The target was a DUF2187 domain-containing protein from Lactobacillaceae.

Target sequence: MEREFLTGTRIILRNGFKLTVRESTREIINQGLSSDRIIVTRPYLGKIQRINVEWNDMAKLVAIEENDIYQ

Starting nanobody (VHH) sequence, numbered sequentially along the chain: QVQLQESGGGLVQSGGSLRLSCAASRNTSIFLGLGWYRQAPGNQRELVASIFGDGGTDYVDSVKGRFTISRDIAENTVYLQMNSLNPEDTAVYYCKGLYSRRNRLNSYWGKGTQVTVSS

Computed backbone of the complex, before any changes:
């Protein structure tokens, strides 16, 4: 059985907080082209949490493998 | 700071072509992506083509096959080649660039260039 790798992103915010999300860096950048506010998601307490992030609040985007998203 | 300057707009007959340029000022920022937008009077500004730092591109359906976005990294310039133009393409065209610098993501807009397509 082949396992499909999904890419995700570690967002480092300007305040130093880190947020690991399911969206790829390409998806986040694409949202930034369309809006100042991006919508990202993560698994949290057994559910999918939706989080709004302002483009200008982000400091860095780091691409990660899907298995790193849940760590 | 990155300053974006569009050029290449003008008046063209239906069926004609124009090449728009979005030149970025000399800067130390890392390019993440750029979109070309257009806004006709009375309408919302709409994204029509995108190019990303990895070289990927996207287009809205109304321009697919007619418009081509490309990037000259050495010249810090993104182009929009517009072929088979029709009057519905008449608009002010803007570029929006997304950049990373000094642990901050930033966005910048150009001031726009007018494209007018006569029938």
């Amino acid at each position: 059985m082949e396992r499909e790798f999904l890419t995700g992103t570690r967002i480092i915010l300007r305040n130093g907080f880190k947020l690991t999300v399911r969206e790829s860096t390409r998806e986040i950048i694409n949202q930034g082209l369309s809006s100042d506010r991006i919508i990202v998601t993560r698994p949290y307490l057994g559910k999918i949490q939706r989080i709004n992030v302002e483009w200008n609040d982000m400091a860095k985007l780091v691409a990660i493998e899907e298995n790193d998203i849940y760590q | 700071q990155v300053q974006l300057q569009e050029s290449g707009g003008g008046l063209v007959q239906s069926g004609g072509s124009l090449r728009l340029s979005c030149a970025a000022s000399r800067n130390t920022s890392i390019f993440l992506g750029l979109g070309w937008y257009r806004q006709a009077p009375g309408n919302q500004r709409e994204l029509v083509a995108s190019i990303f730092g990895d070289g990927g591109t996207d287009y809205v359906d109304s321009v697919k096959g007619r418009f081509t976005i490309s990037r000259d990294i050495a010249e810090n310039t993104v182009y929009l080649q517009m072929n088979s133009l029709n009057p519905e393409d008449t608009a002010v065209y803007y570029c929006k660039g997304l950049y990373s610098r000094r642990n901050r993501l930033n966005s910048y807009w150009g001031k726009g260039t007018q494209v007018t397509v006569s029938s």

All structures and binding outcomes were computed predictions, and none was tested by experiment.

## Step 1: L32W

The CDR1 mutation L32W was predicted to impair binding severely. Binder Leu32 had rested against Ile29 and Trp55, hydrophobic residues in helical parts of the target. With tryptophan, the nanobody could not be placed reliably, so poor accommodation of the large ring was only an inference. The starting sequence remained the working design.

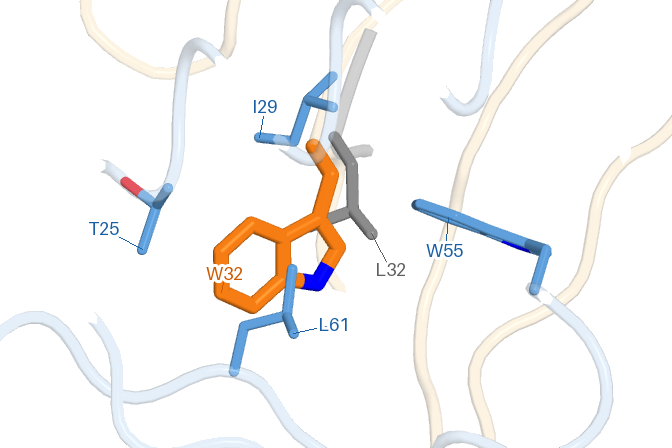
L32W with target Thr25, Ile29, Trp55 and Leu61, showing the old side chain in gray, the new one in orange and target residues in blue. In every panel, a dashed line is a polar contact in that particular model; the text goes by what most predictions agree on, which may be fewer bonds.

## Step 2: I30T

With I30T, also in CDR1, predicted binding was essentially unchanged. Neither isoleucine nor the smaller, more polar threonine made a persistent contact with the target, which probably explained the tolerance. The mutation was not kept.

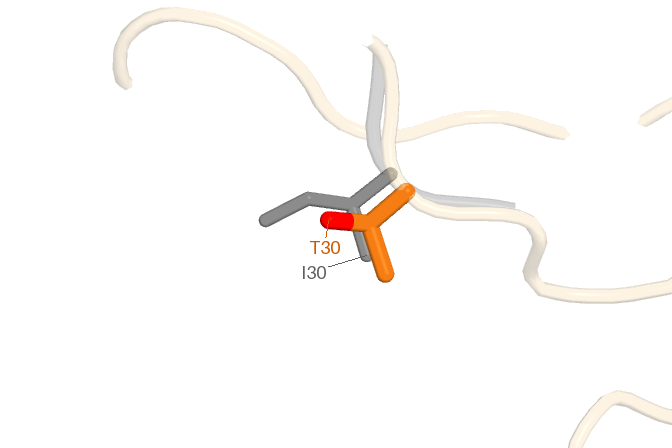
I30T, with no target residue near enough to be drawn.

## Step 3: L34M

L34M in CDR1 left the modelled interaction about as strong as before. Binder Leu34 had only grazed target Leu33, and methionine, a flexible hydrophobic residue of similar size, did the same. Leucine was retained.

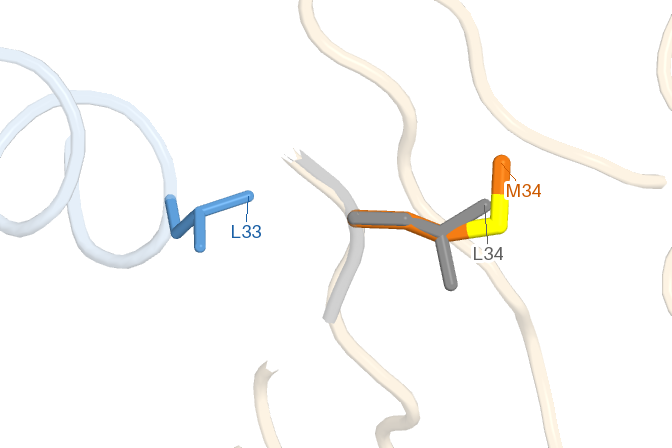
L34M beside target Leu33.

## Step 4: L34Y

L34Y, at the same position, made the modelled interaction much weaker. Tyrosine still only brushed target Leu33, while binder Lys96 lost its packing against that residue. Since methionine had been tolerated, the rigid aromatic ring may have disturbed neighbouring parts of the binder, although the contacts did not establish this. The mutation was discarded.

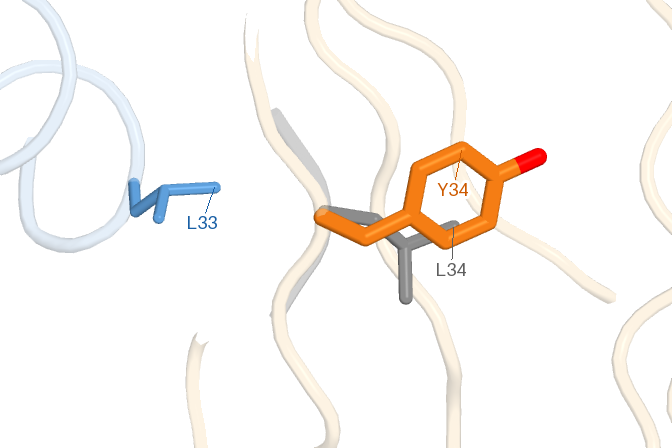
L34Y beside target Leu33.

## Step 5: L98S

Predicted binding was greatly reduced by L98S in CDR3. Binder Leu98 had nestled among target Ile29, Gly32, Leu33 and Trp55, and the serine variant gave no dependable model of the complex. A short, polar side chain was presumably unable to cover this hydrophobic patch. Leu98 stayed in the working design.

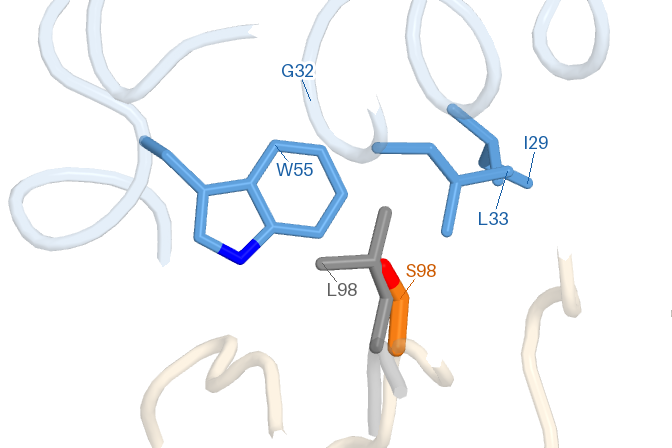
L98S with target Ile29, Gly32, Leu33 and Trp55.

## Step 6: N103Y

The CDR3 mutation N103Y had no appreciable effect on predicted binding. Asparagine and tyrosine both made only glancing contact with target Arg14 and Ala59, so the ring found no new surface to cover. Binder Lys96 stopped packing against target Leu33, here without evident cost. The mutation was not adopted.

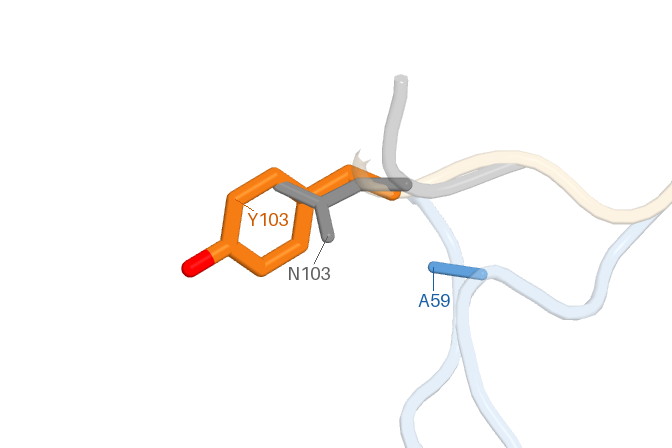
N103Y near target Ala59.

## Step 7: L98A

L98A in CDR3 was predicted to impair binding. Alanine kept contact with target Leu33 and Trp55 but no longer reached Ile29 or Gly32. Binder Ser50 gained a hydrogen bond to target Asn30, whereas the backbone hydrogen bond between binder Arg104 and target Ala59 disappeared. A nonpolar side chain apparently also needed enough bulk to fill this site, and leucine was kept.

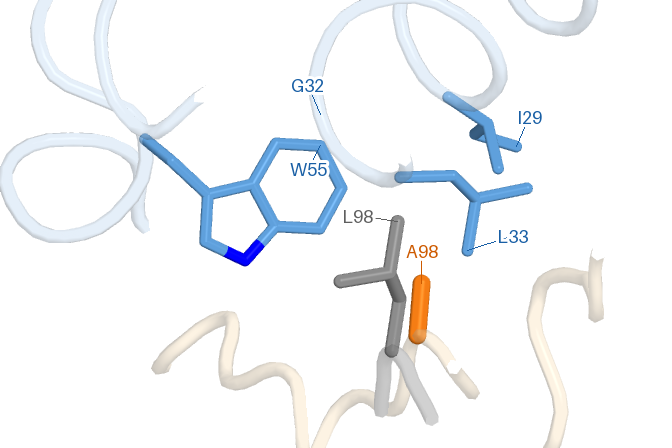
L98A with target Ile29, Gly32, Leu33 and Trp55.

## Step 8: G33S

After G33S in CDR1, the modelled interaction became far weaker. Binder Gly33 had lain just within reach of target Ile29 and Leu33. Serine packed against Leu33, as binder Tyr37 now did, but binder Arg104 lost its backbone hydrogen bond to target Ala59. Even a small side chain may have shifted how the nanobody sat, outweighing the added packing. Glycine was retained.

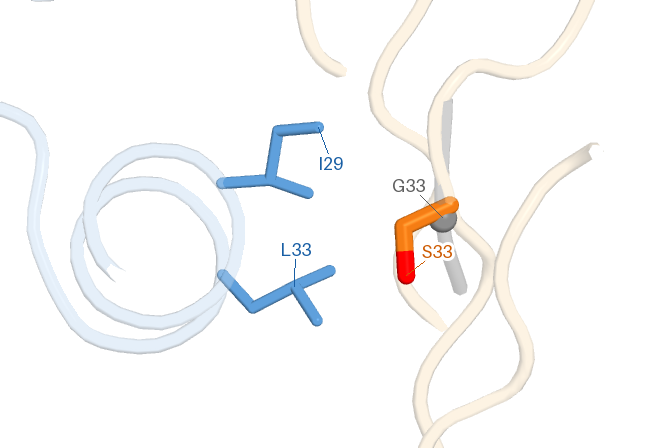
G33S with target Ile29 and Leu33.

## Step 9: G56F

Predicted binding stayed about level with G56F in CDR2. Phenylalanine lay against target Arg26, which glycine had scarcely reached, while binder Lys96 lost its packing on target Leu33. Aromatic rings often pair well with arginine, but this contact brought no net benefit, and the mutation was not carried forward.

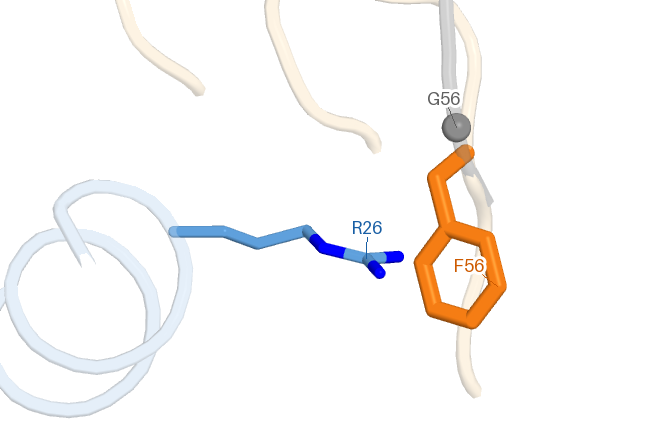
G56F beside target Arg26.

## Step 10: L105A

L105A in CDR3 sharply reduced predicted binding. Binder Leu105 had packed against target Trp55, Met58, Ala59 and Leu61, and its backbone had formed a hydrogen bond with that of Met58. The alanine variant yielded no trustworthy arrangement of the two proteins, suggesting that the leucine side chain anchored this part of the loop. Leu105 was preserved.

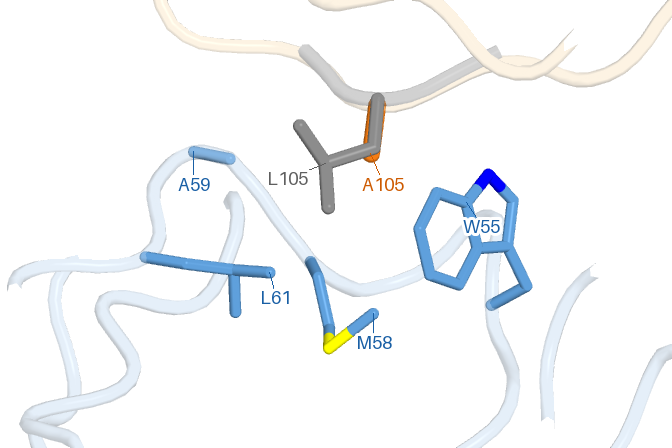
L105A with target Trp55, Met58, Ala59 and Leu61.

## Step 11: K96L

The modelled interaction grew much weaker with K96L, at the base of CDR3. Binder Lys96 had formed a salt bridge with target Asp36, donated a hydrogen bond to the backbone of target Gly32 and packed against the adjacent Leu33. Leucine preserved only the packing, which pointed to the charged amino group as the important feature. Lysine remained.

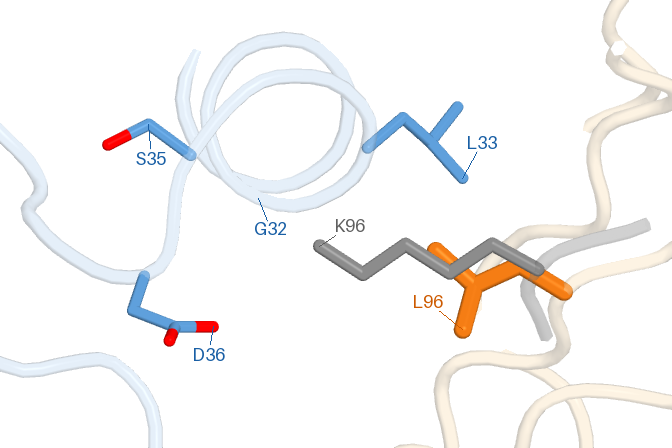
K96L with target Gly32, Leu33, Ser35 and Asp36.

## Step 12: R104E

The CDR3 mutation R104E was predicted to improve binding. Binder Arg104 had packed against target Arg14, bringing two positive charges together. Glutamate gave up that contact and kept the backbone hydrogen bond with target Ala59, while binder Lys96 lost its packing on target Leu33. No new salt bridge appeared, so relief of repulsion was the likeliest explanation. R104E entered the working design.

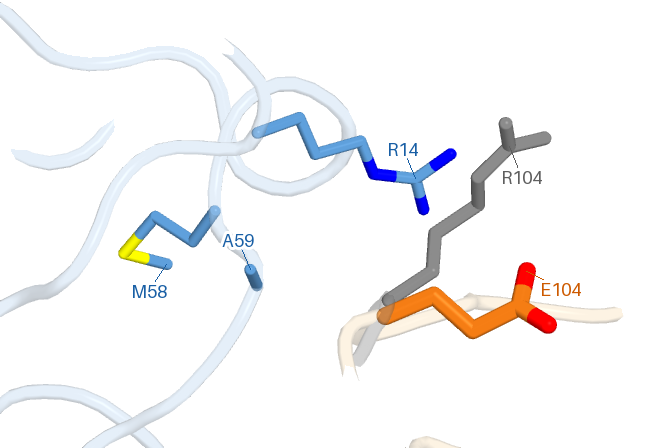
R104E with target Arg14, Met58 and Ala59.

## Step 13: L98I

On the R104E background, L98I greatly reduced predicted binding. Isoleucine still met target Ile29, Leu33 and Trp55 but missed Gly32. Binder Leu32 lost its packing on target Trp55, and binder Lys96 its salt bridge to target Asp36. The backbone hydrogen bond with target Ala59 passed from binder Glu104 to Leu105, and binder Asn103 came to rest on target Lys60. Branching closer to the backbone seemed to displace the wider interface despite the unchanged side-chain size. The mutation was dropped.

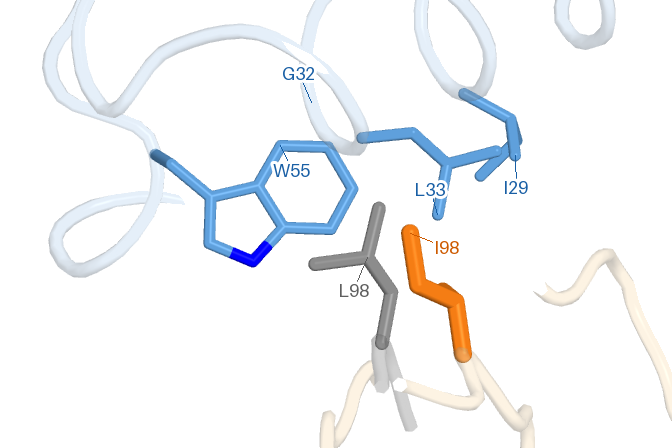
L98I with target Ile29, Gly32, Leu33 and Trp55.

## Step 14: S107A

With S107A in CDR3, the modelled interaction became stronger. Serine had lightly touched target Asp36, Trp55 and Asn56, and alanine skimmed only the latter two. In the binder framework, Leu47 gained packing against target Ser34. Removing a hydroxyl that had no hydrogen-bond partner on the target may have allowed a closer fit, though the local contacts explained little. S107A joined R104E in the working design.

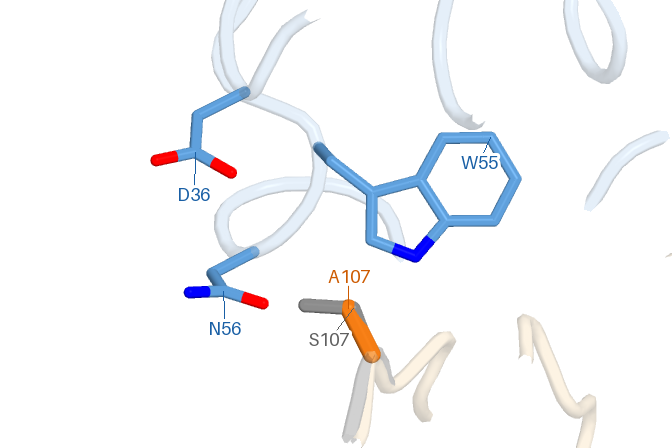
S107A with target Asp36, Trp55 and Asn56.

## Step 15: I30T

I30T, now combined with R104E and S107A, again left predicted binding about the same. As in step 2, this CDR1 position formed no lasting target contact with either side chain. The working design kept isoleucine.

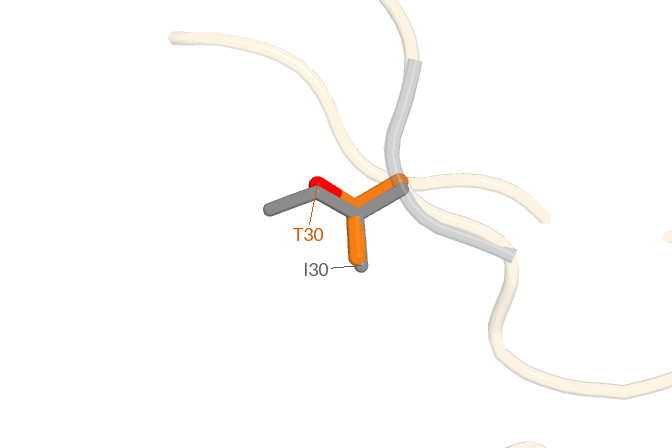
I30T, with no target residue close enough to appear.

## Step 16: N106Q

Predicted binding was reduced by N106Q in CDR3. In the working design, binder Asn106 formed a hydrogen bond to target Arg14, as well as one from its backbone to target Trp55. Glutamine retained only the backbone bond, probably because its extra methylene moved the amide out of position. Asparagine was retained.

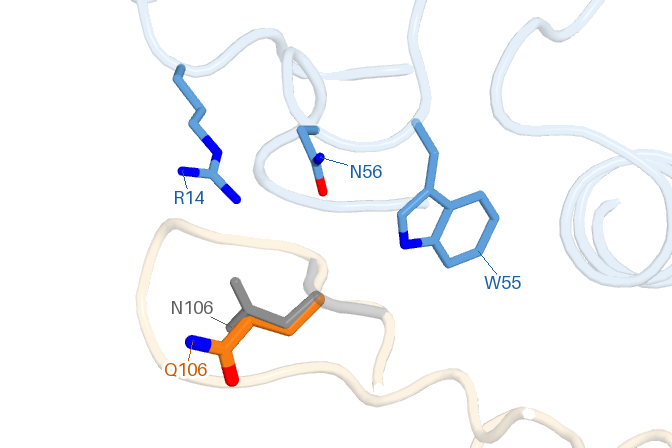
N106Q with target Arg14, Trp55 and Asn56.

## Step 17: F52W

F52W in CDR2 weakened the modelled interaction. Binder Phe52 had lain along a target helix, against Arg26, Ile29, Asn30 and Leu33. Tryptophan lost the Leu33 contact, and binder Leu47 no longer packed against target Ser34. The larger ring appeared to follow the helical surface less closely, and the mutation was not kept.

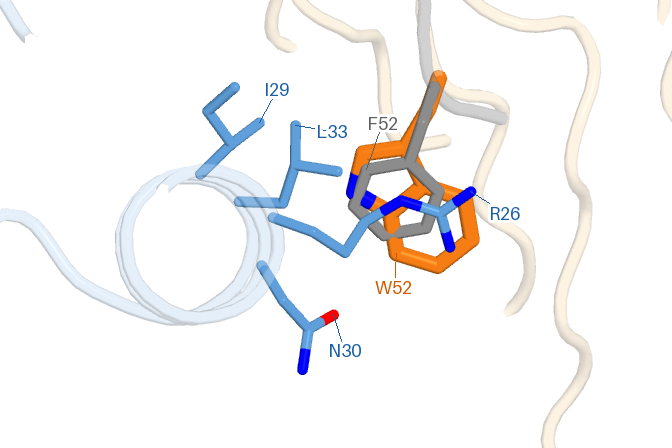
F52W with target Arg26, Ile29, Asn30 and Leu33.

## Final design and target preferences

The best design overall carried R104E and S107A. Its predicted binding was much improved over that of the starting nanobody, and its interface was modelled with confidence.

Final sequence: QVQLQESGGGLVQSGGSLRLSCAASRNTSIFLGLGWYRQAPGNQRELVASIFGDGGTDYVDSVKGRFTISRDIAENTVYLQMNSLNPEDTAVYYCKGLYSRRNELNAYWGKGTQVTVSS

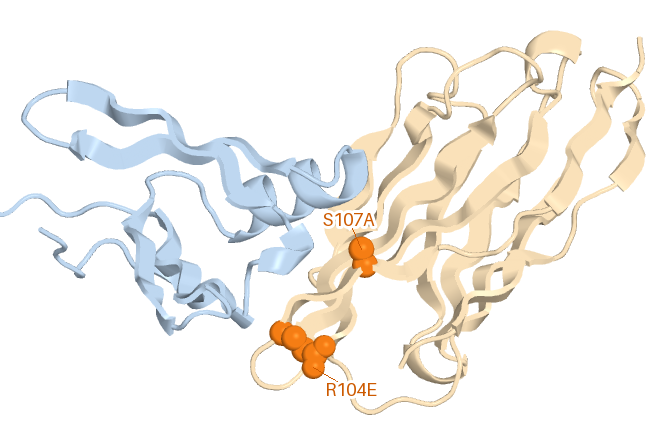
The whole final complex, with the target in pale blue, the binder in pale orange and the side chains changed by R104E and S107A as orange spheres.

The predictions favored closely fitted hydrophobic side chains over target Ile29, Leu33 and Trp55. Binder Leu32, Phe52 and Leu98 covered this surface, and Leu105 extended the packing to target Met58, Ala59 and Leu61. Both size and shape seemed to matter, since tryptophan at binder position 32 or 52, alanine at 105, and serine, alanine or even isoleucine at 98 all reduced predicted binding.

Around this core, the models favored lysine at binder position 96, reaching target Asp36 and the Gly32 backbone, and asparagine at 106, bonded to target Arg14. Binder Asp54 paired with target Arg26, and binder Tyr37 bonded to the backbone of target Leu33, although neither was tested by mutation. Glutamate was preferred to arginine at binder position 104, and alanine to serine at 107, whereas aromatic rings at the peripheral positions 56 and 103 offered no advantage. Overall, the predictions favored preserving the hydrophobic fit and the CDR3 backbone hydrogen bonds to target Met58 and Ala59, while avoiding positive charge beside target Arg14, serine in place of binder Gly33 and a bulky ring at binder position 34.